Nanobody substitutions against a HigB family toxin

The target is a bacterial HigB family toxin from a type II toxin-antitoxin system: MRIVARKILVDFSAQHPDAKGQLETWWHLVKRADWGSPQEVKNELPKASIVADNRVVFDICGGSYRLVVKFNYPYRMGYIRFIGTHGDYDKIDVTKV

The starting binder is a nanobody, numbered sequentially along its chain: DVQLVESGGGLVQAGGSLRLSCAASGFTFSDYIMYWGRQAPGKGREWVSGISHKKGRTAYASSVKGRFTISRDNAKNTLYLQMNNLKPEDTALYYCARDGDLDDWENDEPYWGQGTQVTVSS

Predicted structure:
């Protein structure tokens, strides 16, 4: 998948060094992936949460951080919509970020 | 080093066909999503079509869907664009592109070729 707005992850990793290794691991996996549907994401990453409007929520560092990506599956694109702590995630509407 | 060399452009009458080729080297071609883009005079670069690396899944801009067909030959490290029913508005410099480097966490910009000119006369 092509990941758009990856700078958000790079900046977040600078502010949260404990997340960097797992964000890079997540990026390397997704970058090489060829997901055509939410089901294919869930098949490869069973802990991912499928939400409305083609959004997927990934758990980073055992759920300490949440990563929200909006996918355009026909174009093999993913747009980073949110990265933050579990507490920050509880304050957002995941369908509107 | 990465190289993308486009060919097969030219002058064609409206309703005609062309097949573009892109010879790739300096990277593992079969690992990368590949794209075609184009730039018409006085306009920005436009995404035209893409093809995925594992399952060969294709996507098209609405302006070309049903007329253009992207394909790849991983054995020849070559990307293709079959362009049918060409229109004057298809006149552009056509670029082959590779998705951003799989190992460069810091930079996700696609690598673009030099382009091949397609001119469609009415």
């Amino acid at each position: 998948m092509r990941i758009v707005a990856r700078k958000i992850l790079v900046d977040f990793s600078a502010q949260h060094p404990d997340a960097k290794g797992q964000l890079e691991t997540w990026w390397h996996l997704v970058k090489r992936a060829d997901w055509g549907s939410p089901q294919e994401v869930k098949n490869e990453l069973p802990k991912a949460s499928i939400v409305a409007d083609n959004r997927v929520v990934f758990d980073i560092c055992g759920g300490s951080y949440r990563l929200v990506v909006k996918f355009n599956y026909p174009y093999r694109m993913g747009y980073i919509r949110f990265i933050g702590t579990h507490g920050d995630y509880d304050k957002i509407d995941v369908t509107k970020v | 080093d990465v190289q993308l060399v486009e060919s097969g452009g030219g002058l064609v009458q409206a309703g005609g066909s062309l097949r573009l080729s892109c010879a790739a080297s300096g990277f593992t071609f079969s690992d990368y999503i590949m794209y075609w883009g184009r730039q018409a005079p006085g306009k920005g670069r436009e995404w035209v079509s893409g093809i995925s690396h594992k399952k060969g899944r294709t996507a098209y801009a609405s302006s070309v869907k049903g007329r253009f067909t992207i394909s790849r030959d991983n054995a020849k490290n070559t990307l293709y664009l079959q362009m049918n029913n060409l229109k004057p508005e298809d006149t552009a410099l056509y670029y082959c592109a590779r998705d951003g480097d799989l190992d460069d966490w810091e930079n996700d910009e696609p690598y673009w070729g030099q382009g091949t000119q397609v001119t469609v006369s009415s």

All structures and binding outcomes here are computed predictions, not measurements.

Design 1. The binder's CDR2 loop takes two substitutions, serine 52 to aspartate and arginine 57 to lysine. In silico, this greatly underperforms the starting sequence, which remains the baseline. Ser52 hydrogen-bonds to target Asp34, while Arg57 bonds to that residue's backbone and forms a salt bridge with target Glu40. The variant has no reliable pose; repulsion between the aspartates is plausible, but neither substitution is isolated.

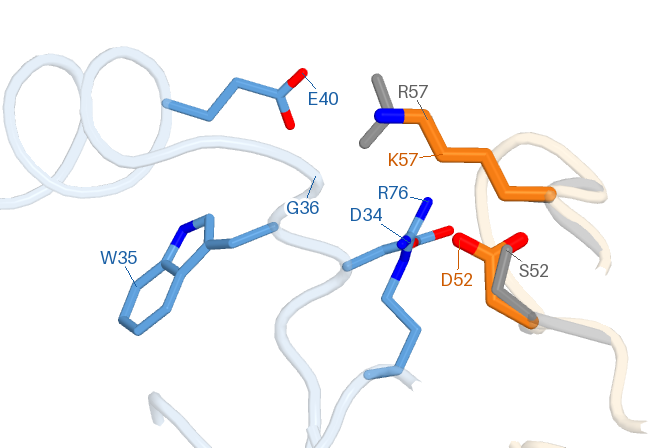
Serine 52 to aspartate and arginine 57 to lysine, overlaid on the baseline pose near target Asp34 and Glu40, with old side chains gray, new ones orange and target residues blue. Here and below, any dashes link polar atoms that lie close in one sampled model; the text goes by what most predictions agree on, which may be fewer bonds.

Design 2. Changing serine 52 to arginine and alanine 59 to lysine makes the binder underperform by a wide margin in silico. The original small residues touch target Asp34 and Tyr75, respectively. Their long replacements may not fit, although the new pose is too uncertain to tell.

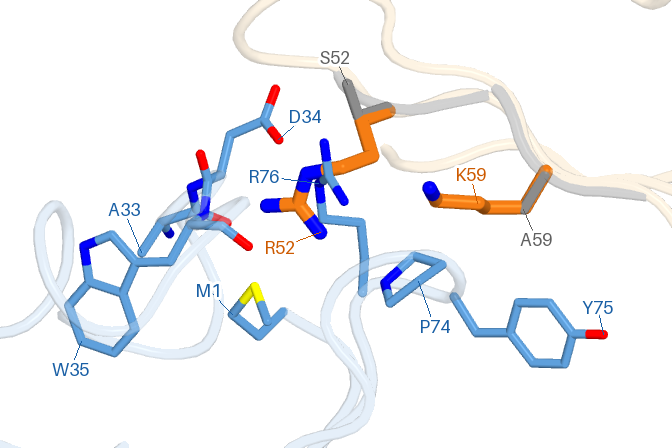
Serine 52 to arginine and alanine 59 to lysine, overlaid on the baseline pose near target Asp34 and Tyr75.

Design 3. With histidine 53 to tyrosine in CDR2 and aspartate 101 to glycine in CDR3, the binder severely underperforms in silico. His53 hydrogen-bonds to the backbone of target Arg32, whereas Asp101 only grazes target Trp27 and Lys31. No dependable pose emerges, perhaps because the larger ring crowds the site or glycine loosens CDR3.

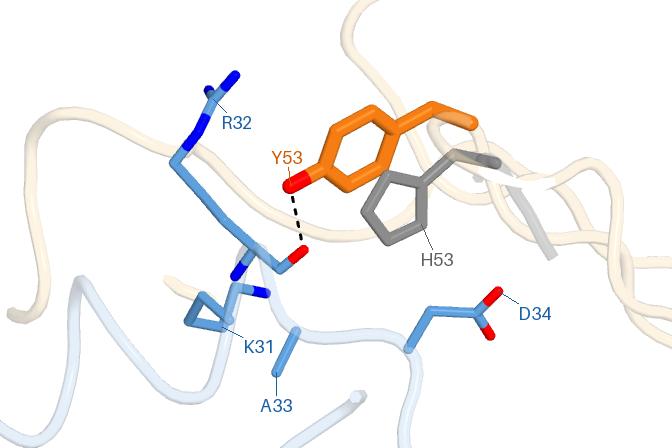
Histidine 53 to tyrosine, beside target Lys31 through Asp34.

Design 4. A single CDR2 substitution, lysine 55 to tyrosine, outperforms the baseline in silico and is carried forward. The position keeps its backbone hydrogen bond to target Asp34 and trades a salt bridge with target Glu40 for packing against Asp34. This suggests that a ring resting on the target loop is worth more here than a flexible charge pair.

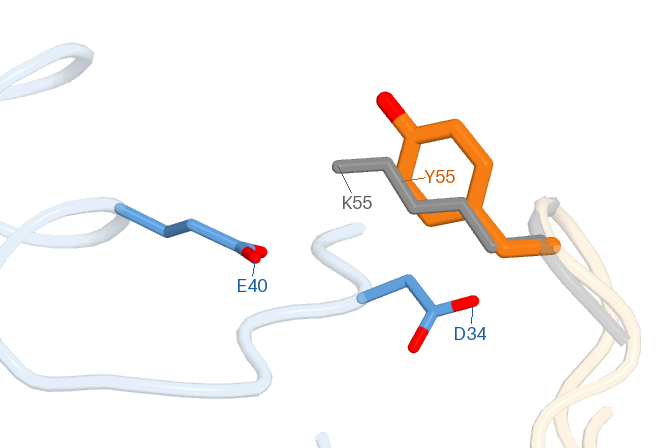
Lysine 55 to tyrosine, with target Asp34 and Glu40.

Design 5. This design combines isoleucine 33 to arginine in CDR1, tyrosine 55 to lysine in CDR2 and glutamate 106 to tyrosine in CDR3. It underperforms in silico and is set aside. Arg33 gains hydrogen bonds to the target backbone but sits near the like charge of target Lys31, while Tyr106 adds packing on target Val10. Lys55 scarcely reaches target Asp34, which also loses bonds to binder Lys54 and Arg57. Those losses may outweigh the gains.

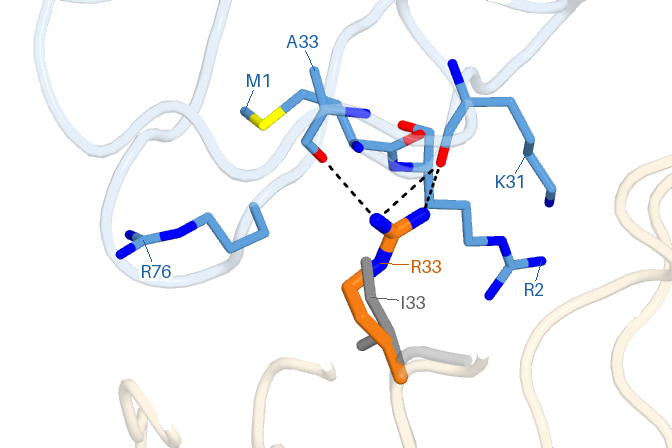
Isoleucine 33 to arginine, near target Met1, Lys31 and Ala33.

Design 6. In CDR3, tryptophan 105 to leucine accompanies aspartate 108 to phenylalanine, and the pair underperforms heavily in silico. Trp105 nestles against the target's helical residues Leu9, Val10, Leu23, Glu24 and Trp27, and Asp108 lies against target Arg6. The variant cannot be placed with confidence. Either a poorly filled patch or the loss of an acid beside arginine could be responsible.

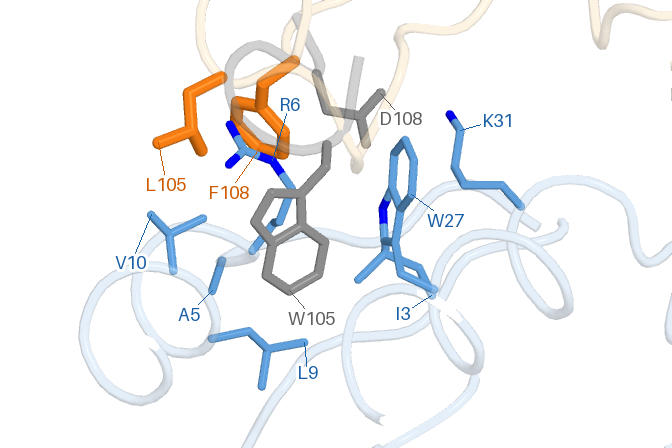
Tryptophan 105 to leucine and aspartate 108 to phenylalanine, overlaid on the baseline pose near target Arg6, Leu9 and Trp27.

Design 7. On its own, serine 52 to isoleucine greatly underperforms the baseline in silico. Isoleucine lacks the hydroxyl that serine can offer target Asp34, and no credible pose results. Together with the aspartate and arginine variants, this suggests that the position needs a small, neutral hydrogen-bond donor.

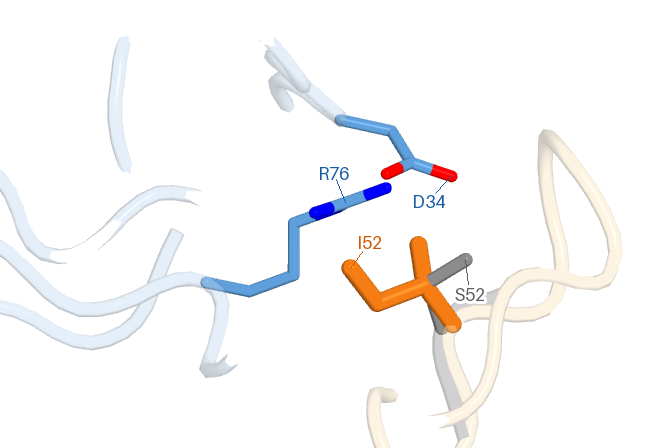
Serine 52 to isoleucine, overlaid on the baseline pose near target Asp34 and Arg76.

Design 8. Changing tryptophan 105 to phenylalanine roughly matches the baseline in silico, so tryptophan stays. The smaller ring still meets target Leu9, Val10, Glu24 and Trp27, though not Leu23, and binder Leu102 loses its backbone bond to target His28. An aromatic, hydrophobic face appears to preserve most of what this patch requires.

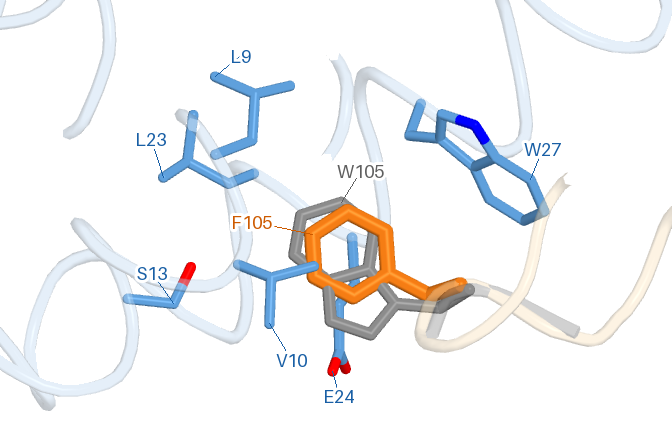
Tryptophan 105 to phenylalanine, among target Leu9, Val10, Leu23, Glu24 and Trp27.

Design 9. Histidine 53 to glutamine is paired with glutamate 106 to tyrosine. The design outperforms the baseline in silico and replaces it. Gln53 hydrogen-bonds to the backbone of target Ala33 as well as Arg32, and Tyr106 keeps the backbone bond to target Arg6 while adding packing on target Val10. Both extend the existing contacts, so either could account for the gain.

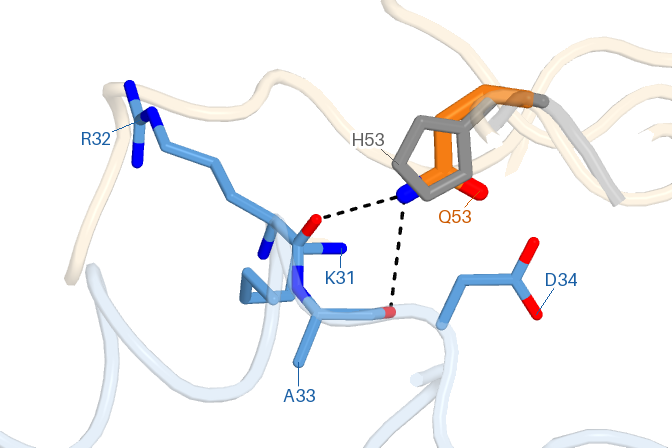
Histidine 53 to glutamine, beside target Arg32, Ala33 and Asp34.

Design 10. The binder's isoleucine 33 changes to lysine, and the result underperforms in silico. Lys33 retains contact with target Met1 and reaches target Arg76 and the Lys31 backbone. Elsewhere, binder Lys54 loses its backbone bond to target Asp34, and binder Asp108 its packing on target Arg6. As with arginine here, a long cation among basic target residues may unsettle other contacts.

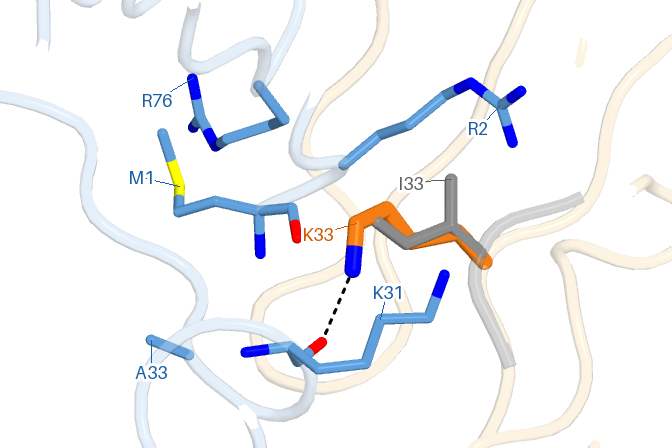
Isoleucine 33 to lysine, near target Met1, Lys31 and Arg76.

Design 11. Shortening CDR3's leucine 102 to valine yields a design that underperforms in silico. Both residues lie against target Lys31 and Arg32 and make backbone bonds to target His28 and Arg32. Binder Tyr106 even gains a hydrogen bond to target Lys20, so the contacts do not explain the decline.

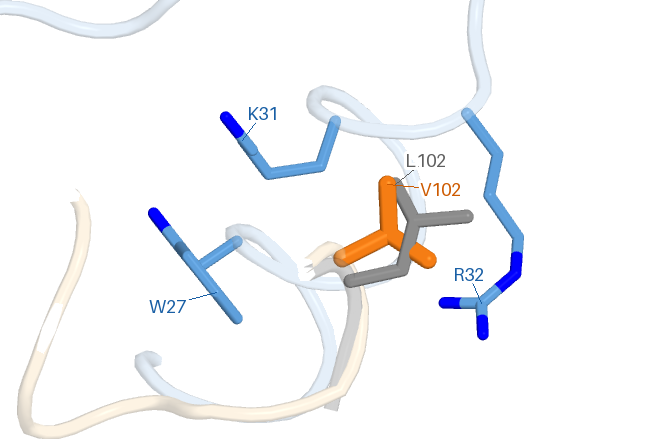
Leucine 102 to valine, with target Trp27, Lys31 and Arg32.

Design 12. With tryptophan 105 to histidine, the binder underperforms sharply in silico. No trustworthy pose replaces tryptophan's broad contact with the target helices. Since phenylalanine is tolerated, aromaticity alone seems insufficient: histidine is probably too small and polar for this largely hydrophobic patch.

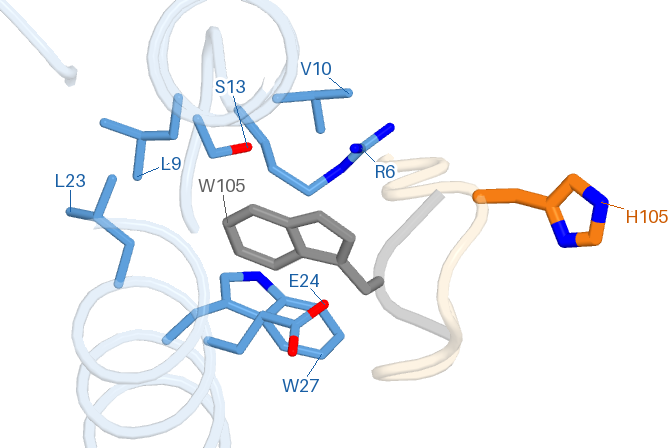
Tryptophan 105 to histidine, overlaid on the baseline pose near target Leu9, Val10, Leu23 and Trp27.

Design 13. Three CDR2 neighbors change: glycine 56 to histidine, arginine 57 to glutamine and threonine 58 to proline. Together they outperform in silico and enter the baseline. Gln57 gives up arginine's bonds to target Asp34 and Glu40 but still rests on target Arg76, now without a like charge. Positions 56 and 58 remain peripheral, and binder Tyr60 gains a backbone hydrogen bond to target Tyr75. Relieved repulsion or a loop stiffened by proline may help, but the contributions cannot be separated.

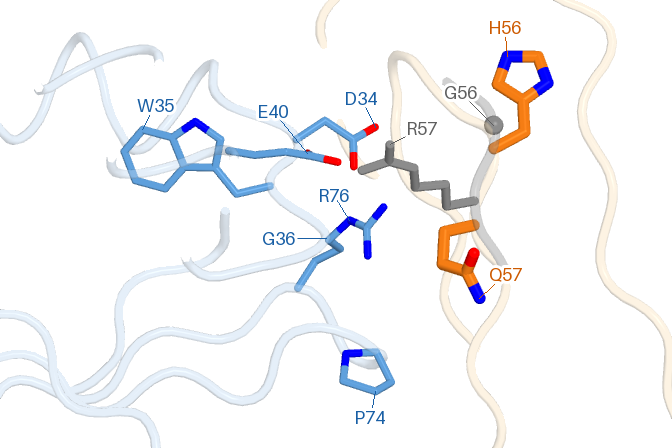
Glycine 56 to histidine and arginine 57 to glutamine, near target Asp34, Glu40 and Arg76.

Design 14. Combining lysine 54 to arginine, leucine 102 to aspartate and tryptophan 105 to phenylalanine greatly underperforms the new baseline in silico. The original residues contact target Asp34, the Lys31 and Arg32 pair, and the hydrophobic patch, respectively; the variant's placement is unresolved. Phenylalanine alone is neutral in design 8, which points toward the other substitutions or the combination.

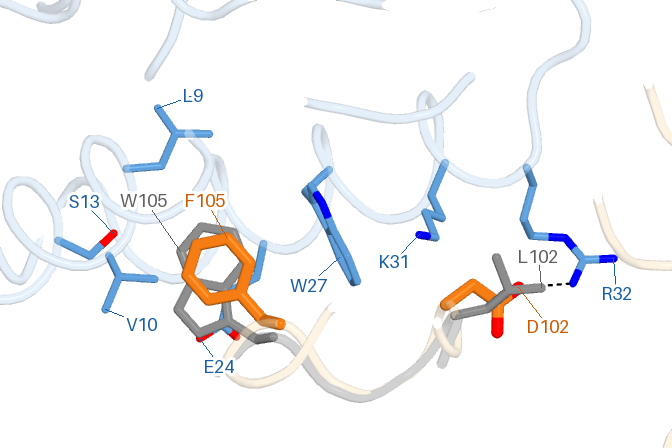
Leucine 102 to aspartate and tryptophan 105 to phenylalanine, near target Val10, Trp27, Lys31 and Arg32.

Design 15. CDR3 receives leucine 102 to aspartate, aspartate 104 to leucine and tyrosine 106 to aspartate, and the design underperforms in silico. Asp102 forms a salt bridge with target Arg32 as binder Asp103 loses its own, and position 106 lets go of target Val10. Once peripheral, position 104 now covers target Leu9 and Leu23, which binder Trp105 leaves for target Ser13 and Lys20. The new contacts appear largely to displace useful old ones.

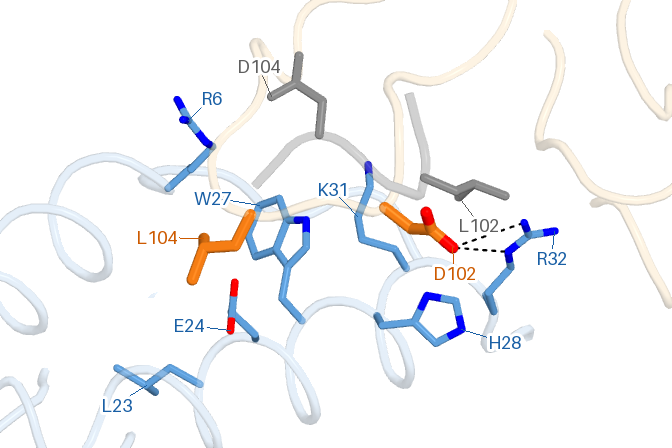
Leucine 102 to aspartate and aspartate 104 to leucine, near target Arg6, Leu23, Trp27 and Arg32.

Design 16. The binder substitutions are leucine 102 to glutamine, tryptophan 105 to lysine and asparagine 107 to glutamine. In silico, the design underperforms by a large margin. Leu102 and Trp105 supply hydrophobic packing in the baseline, whereas Asn107 only brushes target Arg6. Placing a charge in the tryptophan's patch is a likely cause, though the changes are combined and no reliable pose confirms it.

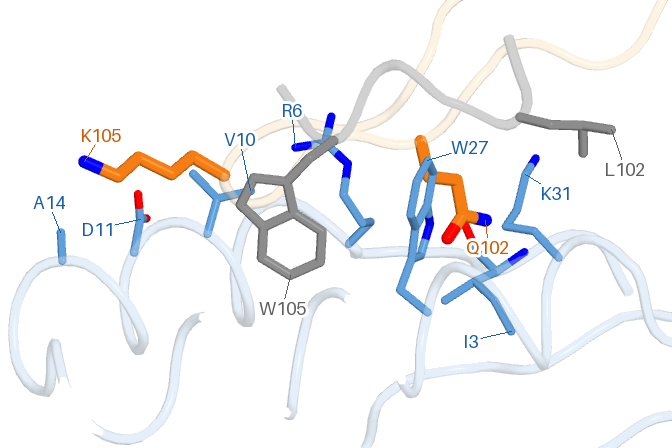
Leucine 102 to glutamine and tryptophan 105 to lysine, overlaid on the baseline pose near target Arg6, Val10, Trp27 and Lys31.

Design 13 is the best overall, far outperforming the start in silico with a confidently predicted interface. It carries Gln53, Tyr55, His56, Gln57, Pro58 and Tyr106: DVQLVESGGGLVQAGGSLRLSCAASGFTFSDYIMYWGRQAPGKGREWVSGISQKYHQPAYASSVKGRFTISRDNAKNTLYLQMNNLKPEDTALYYCARDGDLDDWYNDEPYWGQGTQVTVSS

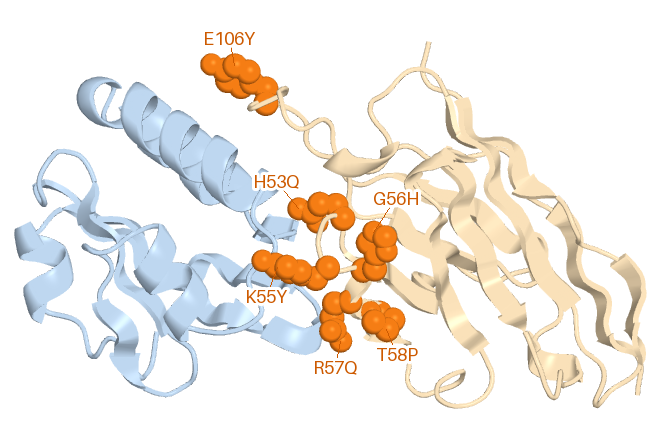
The whole final complex, with the target pale blue, the binder pale orange and side chains that differ from the start as orange spheres.

Against the target's helices, the predictions favor a large hydrophobic aromatic at binder position 105, either tryptophan or phenylalanine. Leucine is preferred at 102, and tyrosine at 106 extends the packing to target Val10. The binder's acidic Asp99, Asp103 and Asp108 pair with target Arg2, Lys31, Arg32 and Arg6, although none is varied alone.

Around target Asp34, the predictions favor a small hydrogen-bond donor at binder position 52, tyrosine at 55, and intact backbone bonds from 54 and 55. Neutral glutamines at 53 and 57 appear to suit the target backbone and Arg76, respectively, but are supported only in combination with other substitutions.

The predictions disfavor bulky or charged residues at binder position 52, positive charge at 33, and polar or nonaromatic residues at 105. Added contacts do not ensure better predicted binding, particularly when they cost established ones elsewhere.